Mutational analysis of a nanobody designed against TnpV

The target was the TnpV protein from Clostridia: MGRKKEELSIFEQMGGTYTEKDGILYPNICIGEEETEAMQNTFSGKYGDLWKKYLKENQLERYYHLVHLGQLRQKAAEINEEANELLERIMQKYLQKHKPENPDSTMEMWQLREQAKAMAEEVVLQDVVYCYH

The starting nanobody, numbered sequentially like the target, was: QVQLVESGGGLVQAGGSLRLSCAASRSDFRIVEMGWYRQAPGKQRELVADIDSAGNAYYADSVKGRFTIARDNAKNTAYLQMNSLKPEDTAVYYCNALLARRPSGELWGQGTQVTVSS

Computed backbone of the complex, before any changes:
């Protein structure tokens, strides 16, 4: 590593070798991609984070394409929002169709909500989260 | 651009049967559940039956034992077999589909008239 730390302090914190662009030495994408990936891999919601993991494990080319474009976190947040909206719709439909025998029973309502959430989550994982985006 | 194509309605005498069909116009969408709602004149639209992609069906109490819903996932098509029809079943039947994707994930058909004469 040359002595460019002060001029490229952000780049030095990212580490790596250099690539010349427009007459200026820049860090090779190895460190920049790793730090860019780390910057993009912040919390994106439960389903957004699950989707990022799925994408990296199953669709690696798409994962690094989004990392390269700086769009991974934004896309993950969009997926998380879509997943939660679908979850809510499925839960609402389930609870409209399944009523407790005693509408005042907090135990029965809790059980129904847990059943609704479990079923809705399975659908959301299968149909939204564990999918190509 | 995805539309639900409905068929199978009509006029039938009490005790008779009809079969409704509802097909998505494209097959590249993932449909979470499909079903029928119905609306009689002067009444609110009510859920009749629906079915998810795993084959789990729901029926309103008023149609349990008389109606059967089935789904062909490969064709994105649902069928409602309506047996032992009663005049109270007279309504416009609307197909409904919930798509997995946000935010316009619910589709409605244009409706088909079912009339049960006594």
């Amino acid at each position: 590593m040359g002595r460019k730390k002060e001029e490229l302090s952000i780049f030095e914190q990212m580490g790596g070798t250099y690539t010349e662009k427009d007459g200026i030495l820049y860090p090779n994408i190895c460190i920049g991609e790793e730090e860019t990936e780390a910057m993009q891999n912040t919390f994106s919601g439960k389903y957004g984070d699950l989707w990022k993991k799925y994408l990296k494990e199953n669709q690696l080319e798409r994962y690094y394409h989004l990392v390269h474009l700086g769009q991974l976190r934004q896309k993950a947040a969009e997926i998380n929002e879509e997943a939660n909206e679908l979850l809510e719709r499925i839960m609402q439909k389930y609870l409209q169709k399944h009523k407790p025998e005693n509408p005042d029973s907090t135990m029965e309502m809790w059980q129904l909500r847990e059943q609704a959430k479990a079923m809705a989550e399975e659908v959301v994982l299968q149909d939204v989260v564990y999918c190509y985006h | 651009q995805v539309q639900l194509v409905e068929s199978g309605g009509g006029l039938v005498q009490a005790g008779g049967s009809l079969r409704l069909s509802c097909a998505a116009s494209r097959s590249d969408f993932r449909i979470v559940e499909m079903g029928w709602y119905r609306q009689a004149p002067g009444k609110q639209r009510e859920l009749v039956a629906d079915i998810d992609s795993a084959g789990n069906a729901y029926y309103a109490d008023s149609v349990k034992g008389r109606f059967t819903i089935a789904r062909d996932n490969a064709k994105n098509t649902a069928y409602l077999q309506m047996n032992s029809l009663k005049p109270e079943d007279t309504a416009v039947y609307y197909c409904n589909a919930l798509l997995a994707r946000r935010p316009s994930g619910e589709l409605w058909g244009q409706g088909t008239q079912v009339t049960v004469s006594s």

All structures and changes in binding described here, however credible, were computed rather than measured.

1. Predicted affinity fell sharply with Y58→D in the nanobody's CDR2. The tyrosine had rested against target K97, and without it no reliable complex could be modelled. Although aspartate complements lysine in charge, it presumably could not replace the ring's broad packing surface. The starting design remained the current lead.

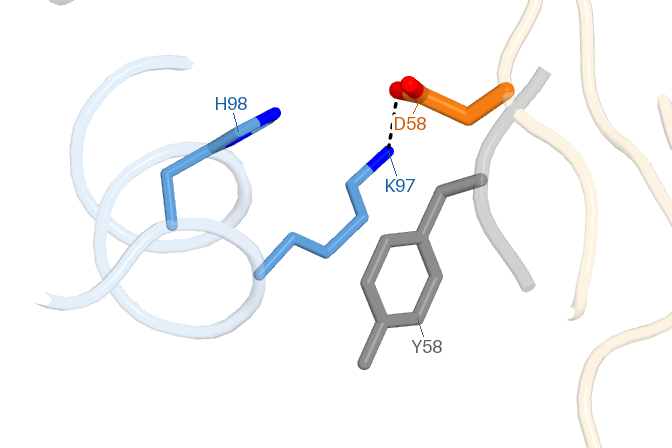
Y58→D beside target K97 and H98, with the old side chain gray, the new one orange and target residues blue. Each close-up shows one of several predicted models, with close polar atoms joined by dashes; a bond that most other predictions lack is treated as absent in the text.

2. Combining V32→I in CDR1 with N96→E and L98→E in CDR3 lowered predicted affinity. In a shifted pose, I32 met target I90, M119 and V123, and E96 formed a salt bridge with target K97. E98 kept leucine's contact with target K93 but lost L86 and R89. A carboxylate may have suited that partly nonpolar surface poorly, though its effect was not isolated.

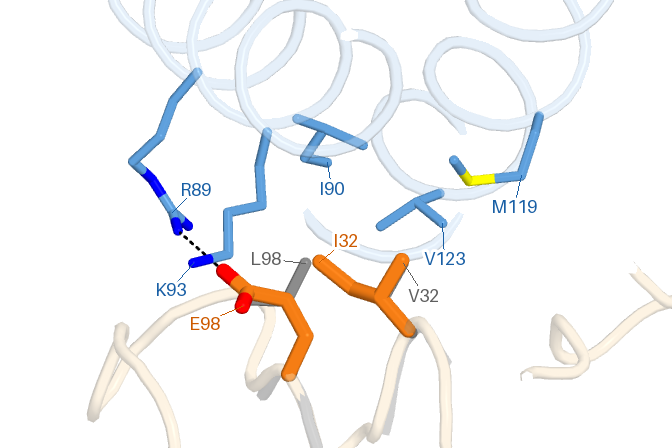
V32→I and L98→E near target R89, I90, K93, M119 and V123, with the old binder overlaid on the new pose.

3. R30→K, L98→M and L99→F left predicted affinity essentially unchanged. K30 still touched target D127 but lacked the salt bridge, M98 lost target L86, and F99 only grazed the surface. New hydrogen bonds from binder S53 to target Q126 and D127 may have compensated. The mutations were not retained.

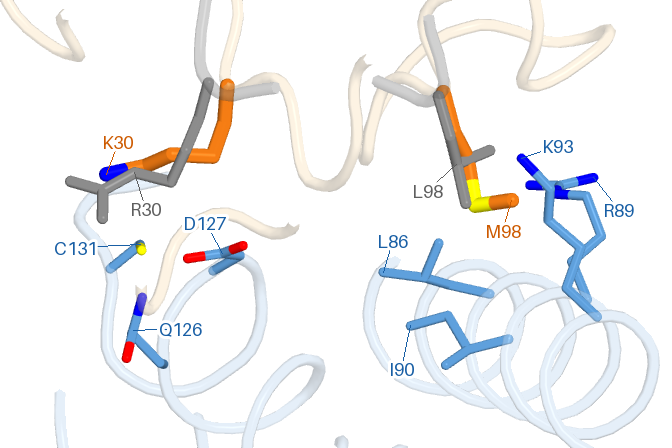
L98→M and R30→K with target L86, R89, K93 and D127.

4. With Y58→S, N96→Q and L99→I, predicted affinity fell steeply, and no dependable pose emerged. Binder N96 and L99 had scarcely reached the target, whereas Y58 had lain against its K97. Loss of the ring was the likeliest cause, given variant 1.

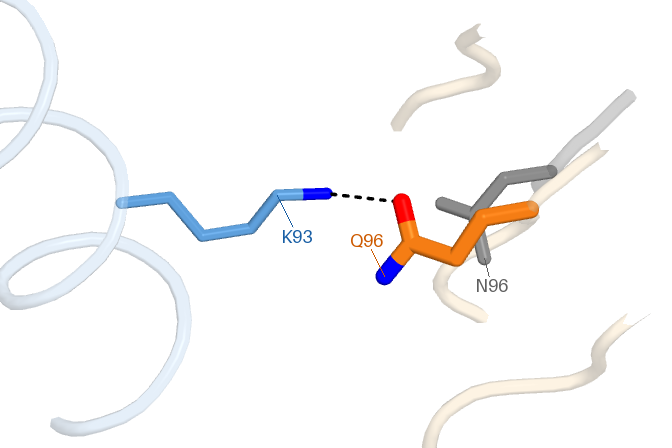
N96→Q beside target K93.

5. The single mutation V32→L raised predicted affinity, and this variant became the current lead. Valine had touched target L86 and V123, while leucine touched only V123, so local packing did not explain the rise. The benefit may have been indirect: binder R101 gained a salt bridge to target E82 and contact with V128, and framework Y37 hydrogen-bonded to target Q96.

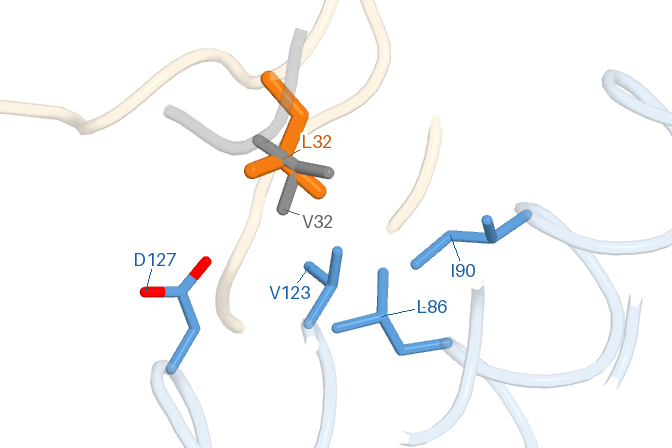
V32→L among target L86, I90, V123 and D127.

6. D52→Y in CDR2 brought a large fall in predicted affinity. The aspartate had made no consistent contact, whereas tyrosine hydrogen-bonded to target K97 and covered M119 and V123. However, binder Y37 lost its hydrogen bonds to target K93 and Q96, and binder L98 parted from K93. With L32 also against target V123, the two bulky side chains may have competed for room.

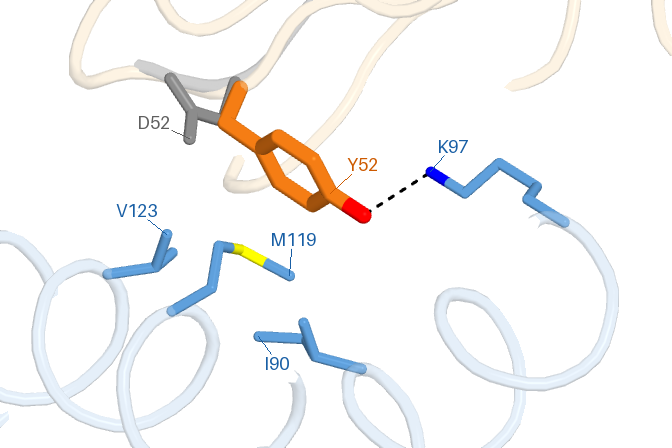
D52→Y near target I90, K97, M119 and V123, with the old binder overlaid on the new pose.

7. When S104→P was introduced into CDR3, predicted affinity fell. Unlike serine, proline settled against target E82, but binder R101 lost its salt bridge to that glutamate, and binder R102 lost its packing and backbone hydrogen bond there. The rigid proline probably reshaped the loop at the expense of these polar contacts.

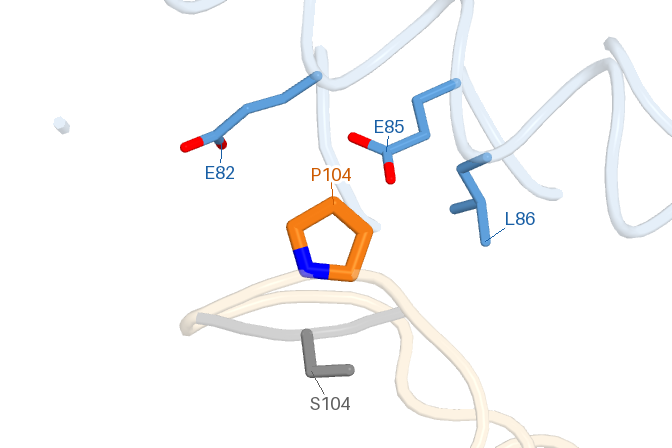
S104→P beside target E82, E85 and L86.

8. Predicted affinity rose with I31→V, L32→A and D52→Y, and all three were carried forward. Y52 lay across target I90, M119 and V123 and hydrogen-bonded to K97, while A32 touched target L86 instead of V123, and V31 only brushed target D127. The Y37 and L98 contacts lost in variant 6 were lost again, so those losses alone could not explain that earlier fall. More plausibly, the small alanine let tyrosine occupy the hydrophobic patch comfortably, although V31 may have contributed.

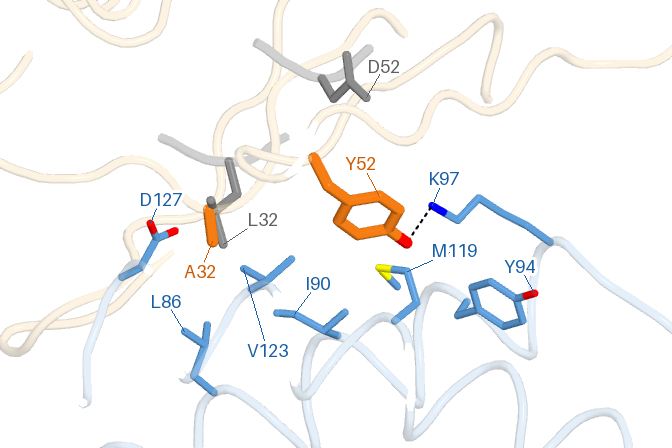
L32→A and D52→Y with target L86, I90, K97, M119 and V123.

9. The pair D50→S and L98→K reduced predicted affinity greatly, leaving no trustworthy pose. Serine removed the charge that had paired with target K97, and lysine put a positive charge where leucine had contacted target L86 and the likewise positive R89. Either change could have been responsible.

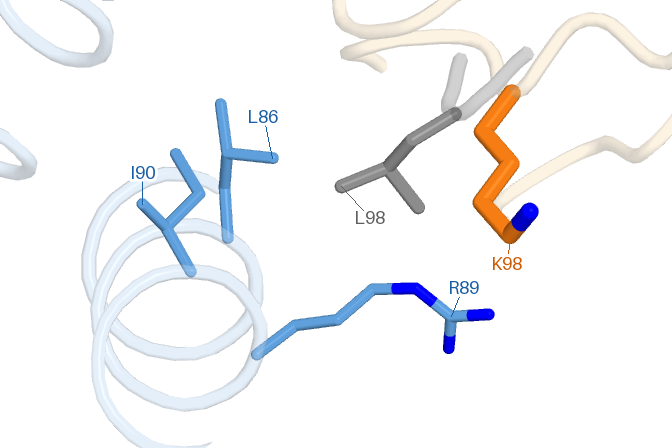
L98→K near target L86, R89 and I90.

10. After A32→I alone, predicted affinity dropped markedly. Isoleucine extended beyond alanine's contact with target L86 to reach I90, V123 and D127, but binder S53 lost its hydrogen bonds to target Q126, and binder A54 left target E122. Bulk at position 32 apparently displaced CDR2 when Y52 was present.

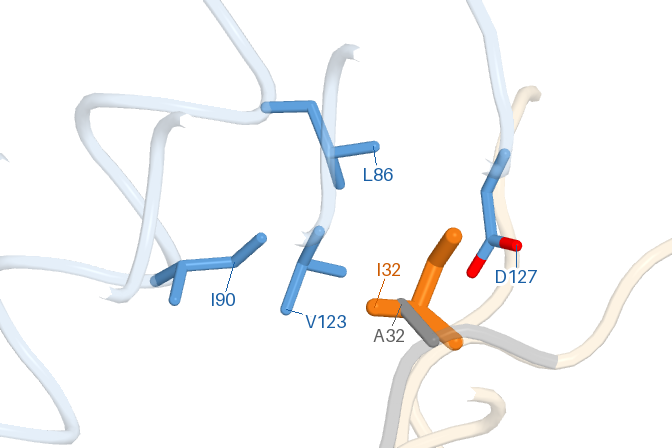
A32→I among target L86, I90, V123 and D127.

11. R30→K with A54→I produced a rise in predicted affinity, making this variant the current lead. Alanine had touched only target E122, whereas isoleucine also engaged M119, V123 and Q126, extending the nonpolar coverage provided by Y52. K30 stayed against target D127 but gave up the salt bridge and contact with C131. I54 was therefore the probable source of the gain, though it was not tested alone.

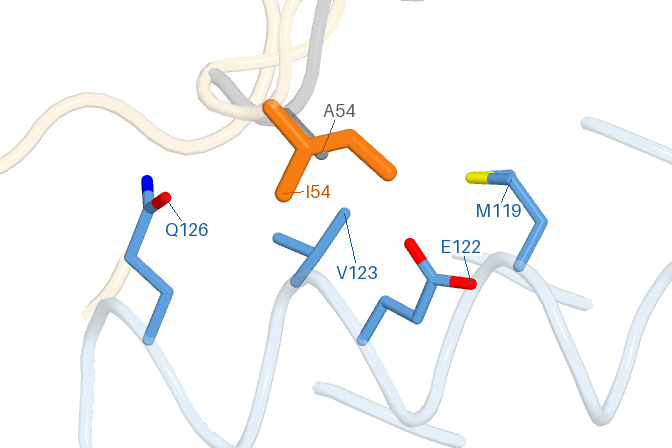
A54→I against target M119, E122, V123 and Q126.

12. Predicted affinity held steady under A57→T and R102→S, and neither was kept. Position 57 made no lasting contact before or after. Serine abandoned arginine's salt bridges to target E81 and E85 and its contacts with E82, suggesting that these added little, perhaps because water competes well for such charged groups.

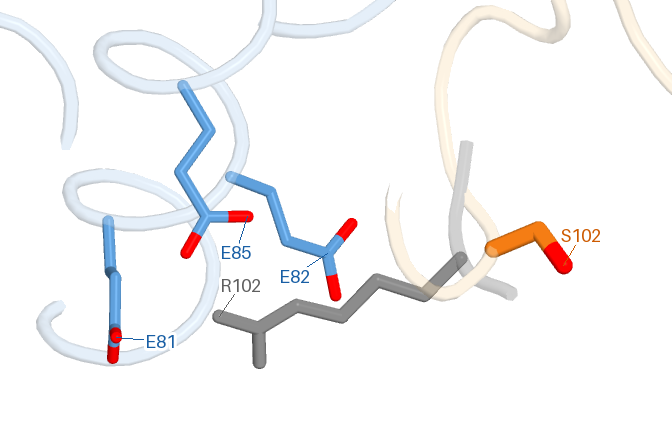
R102→S near target E81, E82 and E85.

13. A fall in predicted affinity followed A32→T and R102→I. Threonine exchanged target L86 for I90, V123 and a hydrogen bond to D127, while I102 disengaged from the target's glutamates. Since a similar disengagement was tolerated in variant 12, enlarging position 32 was the likelier cause.

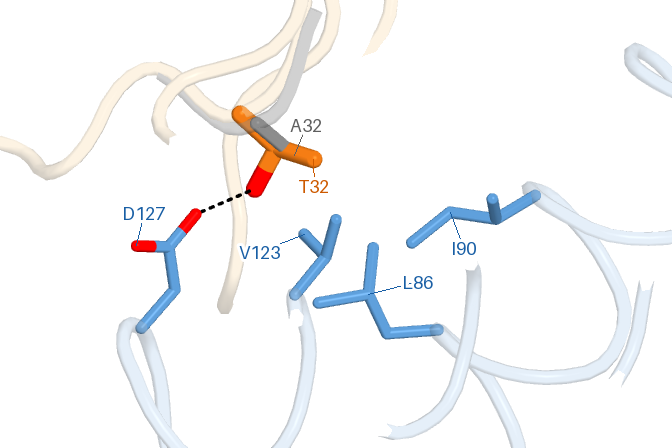
A32→T among target L86, I90, V123 and D127.

14. K30→N and R102→K made no appreciable difference to predicted affinity, and the current lead stood. N30 remained against target D127 and hydrogen-bonded to its backbone. K102 preserved the salt bridge to target E81 and packing against E82, but lost the E85 bridge and the backbone hydrogen bond. Both positions appeared tolerant of polar substitutes.

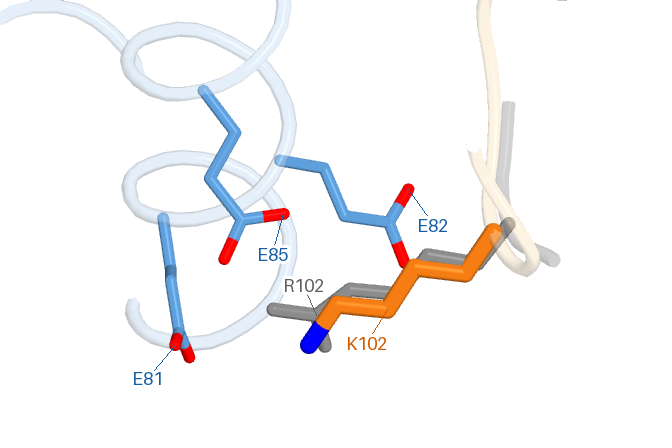
R102→K near target E81, E82 and E85.

15. Together, I54→W, N96→Q and R101→H sent predicted affinity sharply down. Q96 maintained the hydrogen bond to target K93, but W54 lost target Q126, and binder S53 lost a hydrogen bond there. H101 surrendered all of arginine's contacts with target E82, V128 and H133, and the bridge from binder E106 to target R89 also disappeared. Tryptophan's bulk, histidine's shorter reach and weaker charge, or both may have been responsible.

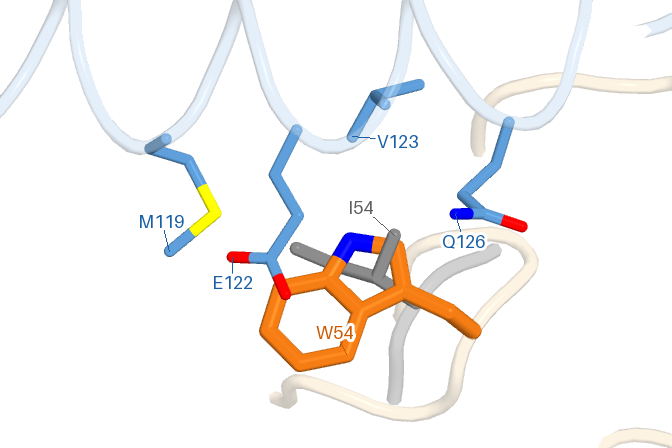
I54→W near target M119, E122, V123 and Q126.

Variant 11 was the best overall, with a predicted affinity far above that of the starting design. It carried R30→K, I31→V, V32→A, D52→Y and A54→I, giving the sequence: QVQLVESGGGLVQAGGSLRLSCAASRSDFKVAEMGWYRQAPGKQRELVADIYSIGNAYYADSVKGRFTIARDNAKNTAYLQMNSLKPEDTAVYYCNALLARRPSGELWGQGTQVTVSS

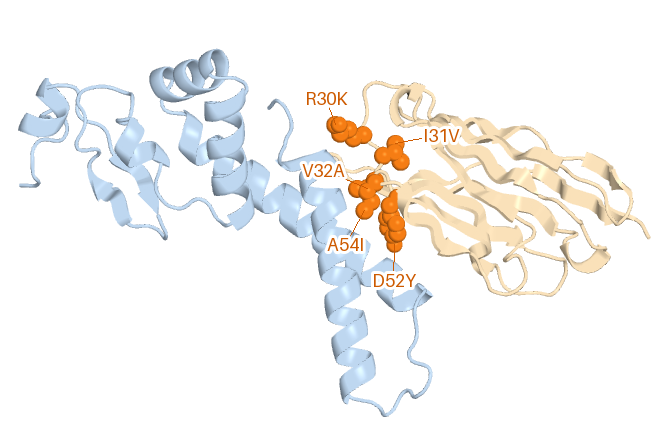
The final complex, with the target pale blue, the binder pale orange and side chains that differ from the start as orange spheres.

Against TnpV, the predictions favored covering the helical patch around target I90, M119 and V123 with a tyrosine at binder position 52 and an aliphatic residue such as isoleucine at 54. A small alanine at 32 appeared to accommodate this arrangement, leaving binder S53 hydrogen-bonded to target Q126. Around target K93 and K97, the favored binder supplied acidic E33, D50 and E106 together with the aromatic ring of Y58. Its CDR3 kept nonpolar L98 against target L86 and R89, and the long, positive R101 against target E82, V128 and H133, whereas binder positions 30 and 102 seemed more permissive. The predictions argued against replacing Y58 with a small polar residue, enlarging position 32 alongside Y52, or placing proline at 104. Less certainly, because these changes came only in combinations, they also disfavored a charge at 98, tryptophan at 54 and the removal of D50 or R101.